The starting design is an 80-residue minibinder against a universal stress protein from Sphingobacteriaceae, possibly a single domain of it.

Target sequence: MKTKNILIPTDFSLATLNCVSGFLDKNPGQKFRVTMVHFLQLSDSISELLMLSRRNRDYQHIGSEFEAEIDKLRKGYASQLESLHAEFFYGNTIAVFKNFLDHLEIDAILMLHGHTYAKLTENSVDPQLMVQRSGCLVHTISAPVKPVRVERAIRVSRQELVLL

Starting binder: GKKREYRQTFAFKLGGKNILVSVPPDELSEEYEKHLEEIFKEIYELVEKGESLEKISTIPYVKSVKVDGKKVNIKVDISN

Computed backbone of the complex, before any changes:
């Protein structure tokens, strides 16, 4: 069975991680390499190119809850996950994003439906435009509905995940 | 989180090229940041001067350079 490479935009919220388990459960017997990607703007200024090394510190904004949960997923889904990791992508054009997708050999992007991506830093960007313009196959998925004591009109997205 | 656990990919246009610099997980340190800054500076100078892109492979800590038309993919590793 050939492993499939998946990119999932993340703001390092648990919501973006929670969609991973749902996806894996719906694709039994399929192996994946999953990259959770945080999108950051990079200035075209030449002077700012010399400051790129300072971006090494951006990961300090990631909460321990995200790190603990990603470790749980690695262990709990080890039979389906060849890898699960997060990555920072610093780029400002569709062309460089397409190069990044090719570099990672991404087969599909999983977008979380209805999710408002929080900013980790002042340079964080919403992934929507780059993902939509990338030309990559995009699947829209729902966040799991958190339990409520009454079954009211809180709706789970019915968008079906398609086996890649 | 004091240890850098996440890969960073820096993607920019320079000298008509679409450049990716992939930086693997490593420990956060001032020495690491200094080396990375030197790498970016040397890349900038080589590309802006119109030097052969294969010379990027001579920059310390550069592990590979792949050139495909306007696409330039550079892997670095500052392991100490």

The binder's first strand pairs, backbone to backbone, with the target strand carrying Phe88 and Tyr90. Its second and fourth strands meet the target helix around Asn99, while its first helix lies against target Ile46 to Ser53. All structures here are computed, and each mutant's effect is inferred from how a prediction rates its interface, with nothing measured. The current lead begins as the starting design.

## Positions 10 to 13

What happens when binder Phe10 goes to Met, Ala11 to Lys, Phe12 to Asn and Lys13 to Phe? Predicted affinity decreases sharply, and the model cannot place the binder reliably. In the lead, both phenylalanines touch target Leu52, and Ala11 fits against target Phe89 and Val96. Polar side chains probably suit these greasy surfaces poorly, though no single swap can be blamed.

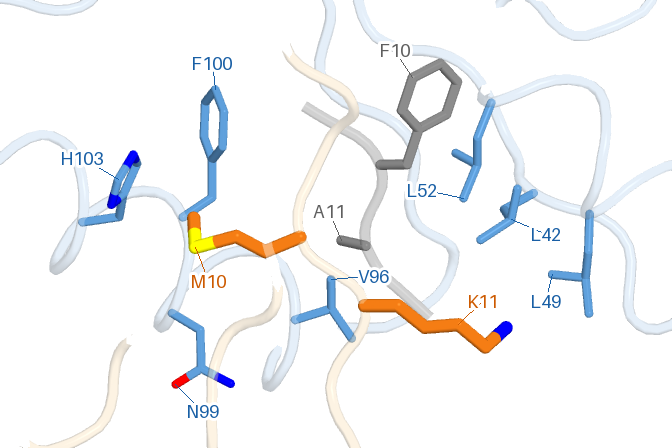
Ala11 to Lys and Phe10 to Met near target Leu52 and Val96, with old side chains gray, new ones orange and target residues blue. Throughout, dashed lines are the polar contacts of just the one model drawn; the discussion ignores those that don't recur across predictions.

## Position 20

How does binder Leu20 to Gln fare? It is predicted to be damaging. Leucine nestles against target Asn99, Phe100 and His103. Glutamine keeps only Phe100, adding a hydrogen bond to its backbone, which apparently cannot repay the lost nonpolar packing.

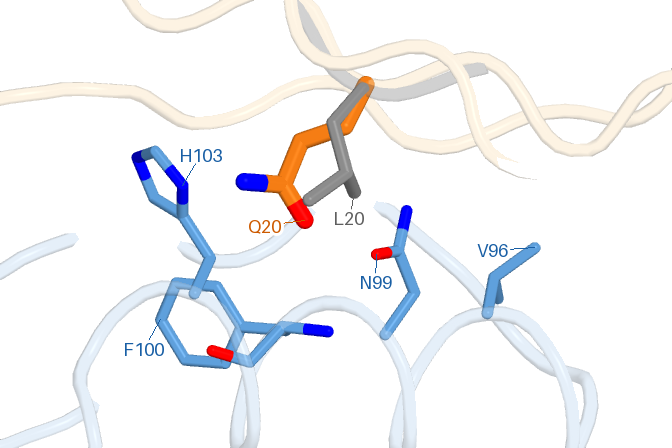
Leu20 to Gln beside target Asn99, Phe100 and His103.

## Positions 4, 6, 10 and 37

What follows from binder Arg4 to His, Tyr6 to Asp, Phe10 to Met and Glu37 to Met? A large decrease in predicted affinity. Tyr6 lies against target Tyr59, Ile62, Ala86 and Phe88 and hydrogen-bonds to Glu67, whereas aspartate holds none of them. The binder shifts, and its Arg7 unpairs from target Phe88. Met10 keeps its predecessor's partners, so the missing tyrosine ring is a plausible but unproven cause.

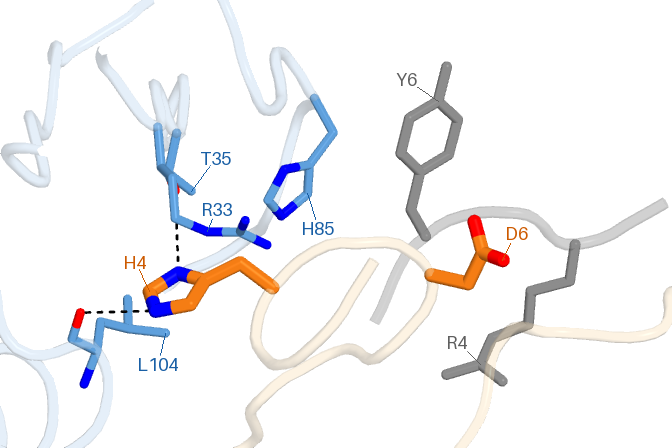
Tyr6 to Asp and Arg4 to His near target Arg33, Thr35, His85 and Leu104, with the old binder laid onto the new pose.

## Positions 41 and 75

What do binder Lys41 to Leu and Lys75 to Asp do? Together they are predicted to be tolerated, without gain. Leucine rests on target Leu50 as lysine does, and position 75 only grazes target His103 with either charge.

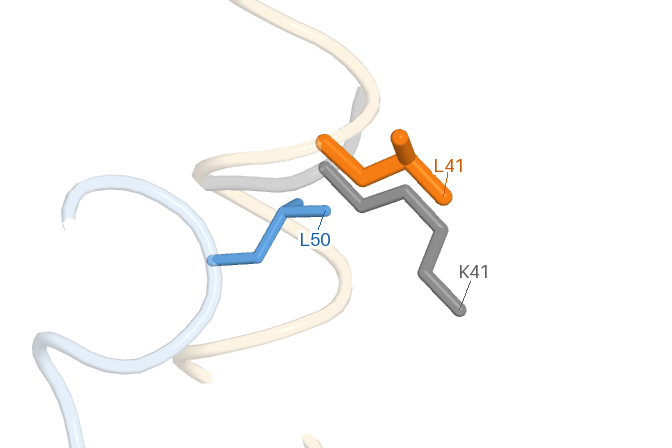
Lys41 to Leu beside target Leu50.

## Positions 10, 12, 37 and 44

What comes of binder Phe10 to Leu, Phe12 to Pro, Glu37 to Ser and Tyr44 to Leu? The set is predicted to be severely damaging, leaving no dependable binding mode. It removes rings that cover target Leu42, Ile46, Leu49 and Leu52. Proline, lacking a backbone NH, may also disturb the strand, but these effects cannot be separated.

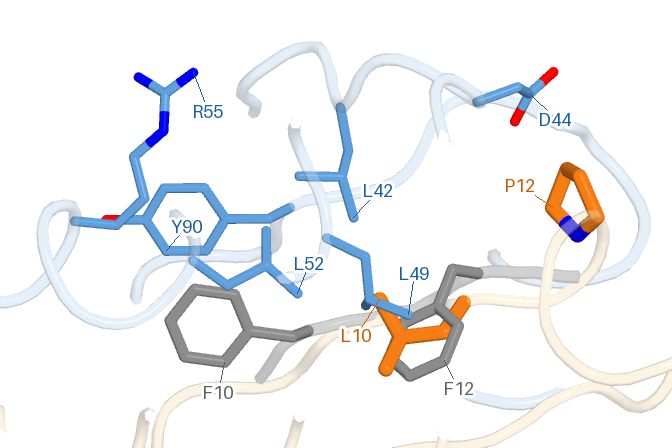
Phe12 to Pro and Phe10 to Leu, laid onto the earlier pose, near target Leu42, Leu49, Leu52 and Tyr90.

## Position 18

What is the effect of binder Asn18 to Tyr? Predicted affinity holds steady. Tyrosine keeps the contact with target Val96 and adds Ala95 and a backbone hydrogen bond to Asn99. There seems to be room for a ring, but no reward for it.

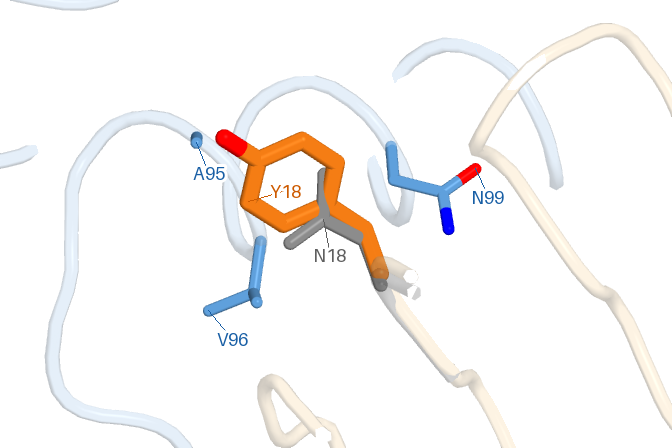
Asn18 to Tyr beside target Ala95, Val96 and Asn99.

## Position 71

And binder Lys71 to Leu? Predicted affinity decreases. Lysine lies along target Asn99, while leucine finds no lasting partner, and binder Asn18 lets go of target Val96. A long side chain with a polar tip may suit this edge better.

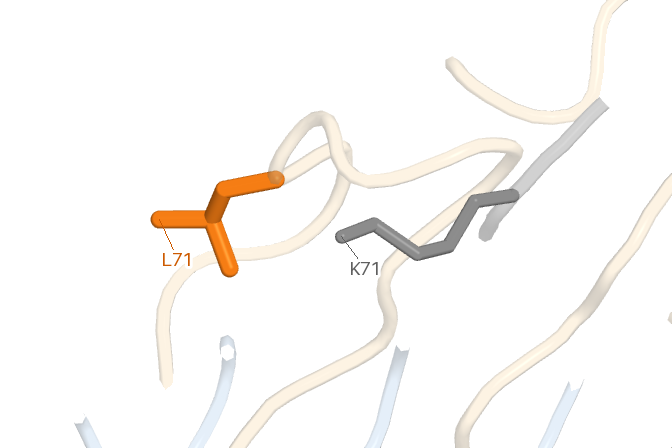
Lys71 to Leu, with the old binder laid onto the new pose and no target residue close enough to draw.

## Positions 8, 10, 44 and 73

How do binder Gln8 to Asn, Phe10 to Val, Tyr44 to Arg and Asn73 to Asp fare? Predicted affinity decreases steeply, and the binder's placement becomes uncertain. In the lead, Gln8 hydrogen-bonds to target Tyr90 and the Arg55 backbone, and Asn73 to target Asn99. Shorter side chains at 8 and 10 may fall short of Tyr90, and the new charges may suit target Ile46 and Asn99 poorly. Any of these could contribute.

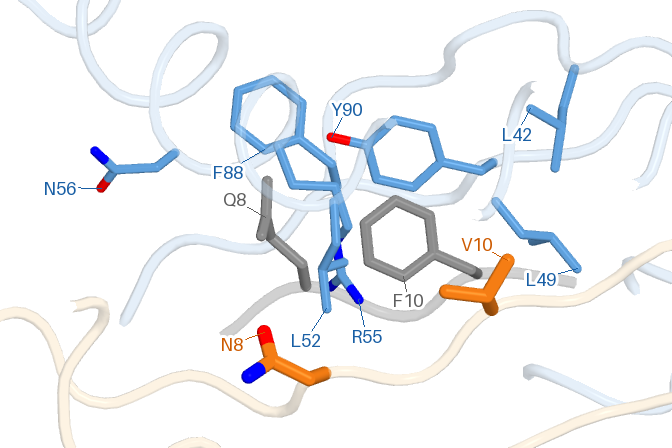
Gln8 to Asn and Phe10 to Val near target Leu52, Arg55, Phe88 and Tyr90.

## Position 4

What does binder Arg4 to Gln change? It is predicted to be tolerated. Arginine leans on target Tyr59 and glutamine does not, so that contact looks dispensable.

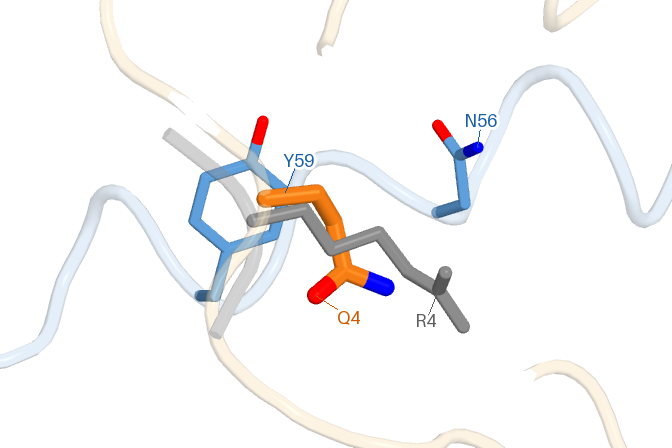
Arg4 to Gln near target Asn56 and Tyr59.

## Positions 9 and 13

What about binder Thr9 to Ser with Lys13 to Pro? Predicted affinity increases, and this mutant becomes the current lead. Serine preserves threonine's hydrogen bond to target Glu87, backbone pairing with Phe88 and Tyr90, and packing against Phe100. Proline, like lysine, merely brushes target Thr93 and Val96. The contacts do not explain the gain, and neither swap can claim it alone.

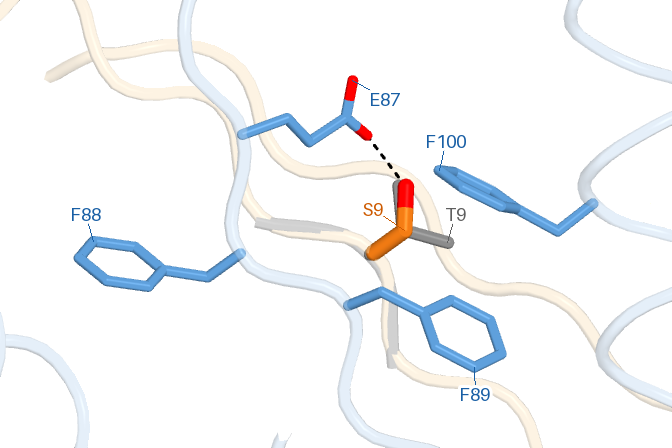
Thr9 to Ser beside target Glu87, Phe88, Phe89 and Phe100.

## Position 68

How does binder Asp68 to Lys turn out? Predicted affinity is essentially unchanged, so the lead keeps aspartate. Neither side chain, on the third strand, engages the target consistently in this setting.

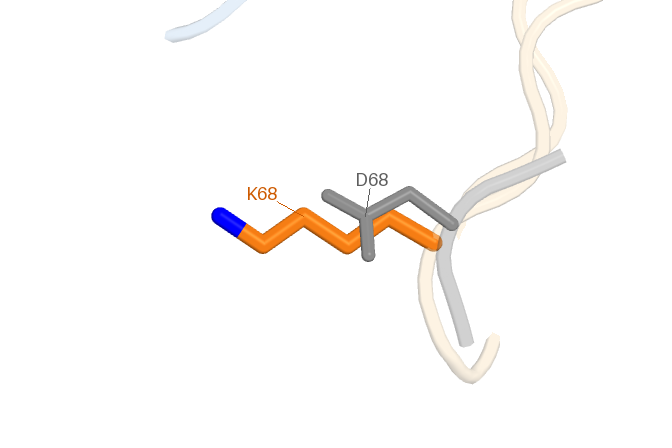
Asp68 to Lys, with no target residue within drawing range.

## Position 45

What results from binder Glu45 to Asp? The swap is predicted to be neutral. This helix position keeps its charge and has no regular target partner before or after.

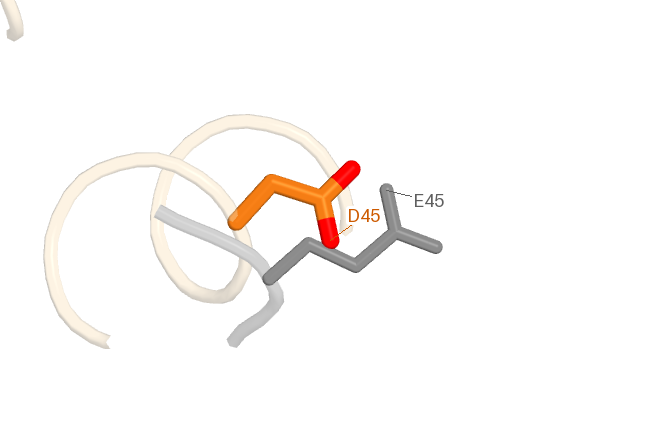
Glu45 to Asp, with no target residue near enough to show.

## Positions 13 and 20

What if binder Pro13 returns to Lys while Leu20 goes to Ile? The pair is predicted to be highly damaging. Isoleucine touches target Asn99 and Phe100 but loses His103, and Lys13 only skims target Thr93. Branching close to the backbone may fit this site less well than leucine's shape, although removing the proline could also matter.

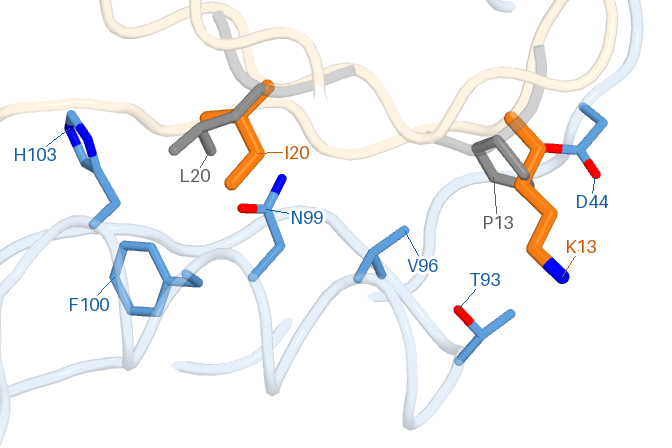
Leu20 to Ile and Pro13 to Lys near target Thr93, Asn99, Phe100 and His103.

## Position 7

What does binder Arg7 to Ile bring? It is predicted to be advantageous and enters the current lead. Isoleucine keeps the packing on target Glu87 and backbone pairing with Phe88, but gives up arginine's salt bridge to Glu87 and its contacts with His85 and Ala86. Elsewhere, binder Pro25 replaces Leu28 against target Tyr59, and binder Asp26 gains a backbone hydrogen bond to target Asn56. That resettling might help, but the contacts give no clear reason.

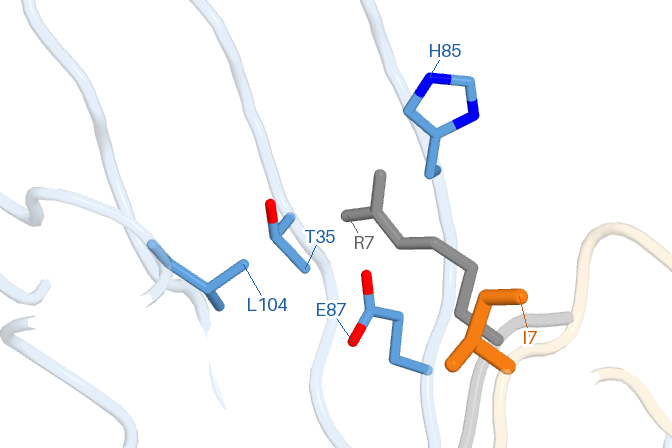
Arg7 to Ile near target His85 and Glu87.

## Positions 7, 37, 68 and 73

What happens with binder Ile7 back to Arg, Glu37 to Met, Asp68 to Lys and Asn73 to Gln? Predicted affinity increases, and all four swaps pass into the current lead. Arg7 keeps isoleucine's contacts, while Met37 packs against target Leu50, which glutamate hardly reached. Lys68 now forms a salt bridge with target Asp102. Gln73 retains asparagine's hydrogen bond to target Asn99 and extends to Asp102 and His103, which binder Lys71 and Lys75 respectively also meet.

A broader grip on this helix plausibly outweighs the contacts lost at target Arg55 and Tyr59. The credit belongs to the set, since Lys68 alone changed little earlier.

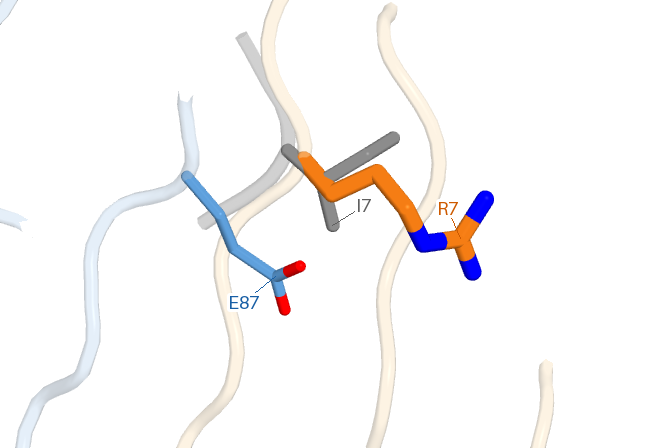
Ile7 to Arg beside target Glu87.

## Position 20 again

How does binder Leu20 to Ala fare? Predicted affinity decreases greatly. Alanine loses target Phe100 and His103 and barely reaches Asn99, while binder Lys71 slips off target Asp102. A lone methyl group probably leaves a gap that leucine fills.

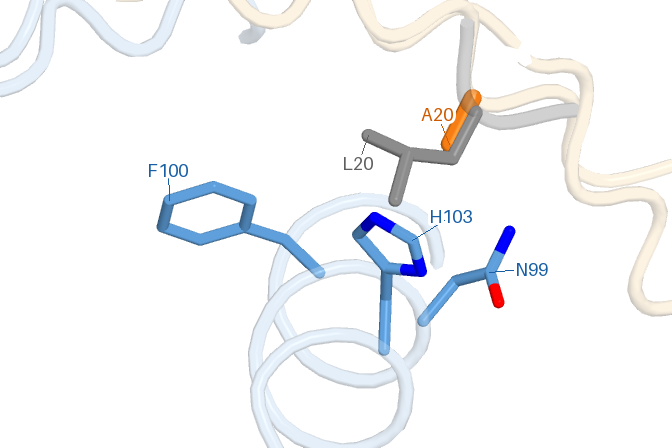
Leu20 to Ala beside target Asn99, Phe100 and His103.

## Position 52

What does binder Ser52 to Asp do? It is predicted to be tolerated, with no benefit, and serine stays. Neither residue in this loop makes a persistent target contact.

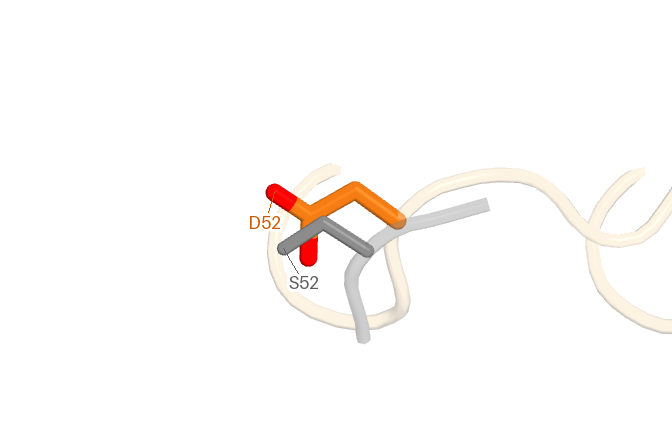
Ser52 to Asp, with no target residue close enough to appear.

## The resulting design

The best design overall carries Thr9 to Ser, Lys13 to Pro, Glu37 to Met, Asp68 to Lys and Asn73 to Gln. Its interface is modelled with confidence, and its predicted affinity is far above the start's.

Final binder: GKKREYRQSFAFPLGGKNILVSVPPDELSEEYEKHLMEIFKEIYELVEKGESLEKISTIPYVKSVKVKGKKVQIKVDISN

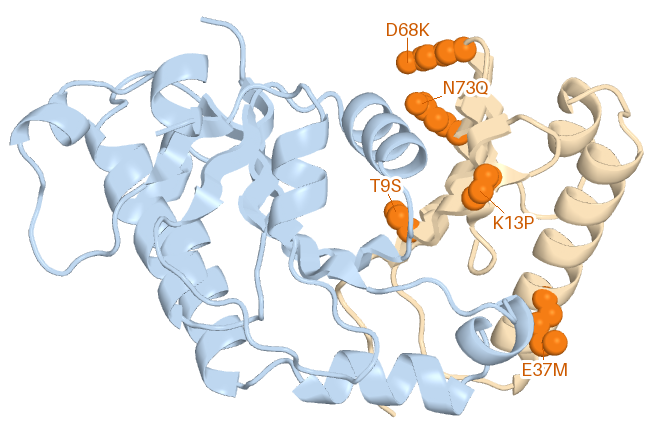
The whole final complex, with the target pale blue, the binder pale orange and side chains that differ from the start as orange spheres.

What does this target want from a binder? The predictions favor a strand, binder positions 7 to 11, paired with target Phe88 and Tyr90, with a small hydroxyl side chain at 9 for target Glu87. They favor keeping binder Tyr6 against target Tyr59 and Ile62, and Gln8 and Ala11 along the target strand. Binder Phe10, Phe12, Phe40 and Tyr44, joined by Met37, supply nonpolar cover for target Leu42, Ile46, Leu49 and Leu50. Support for these residues comes from contacts and grouped swaps, so their individual worth is uncertain.

The clearest preference is leucine at binder position 20, against target Phe100 and His103. Around it, long polar or positive side chains, binder Lys68, Lys71 and Gln73, suit target Asn99 and Asp102. Binder positions 4, 18, 41, 45, 52 and 75 accept the swaps tried. The predictions disfavor a small or polar residue at 20, leucine at 71, and stripping aromatic rings from the interface as part of broad changes.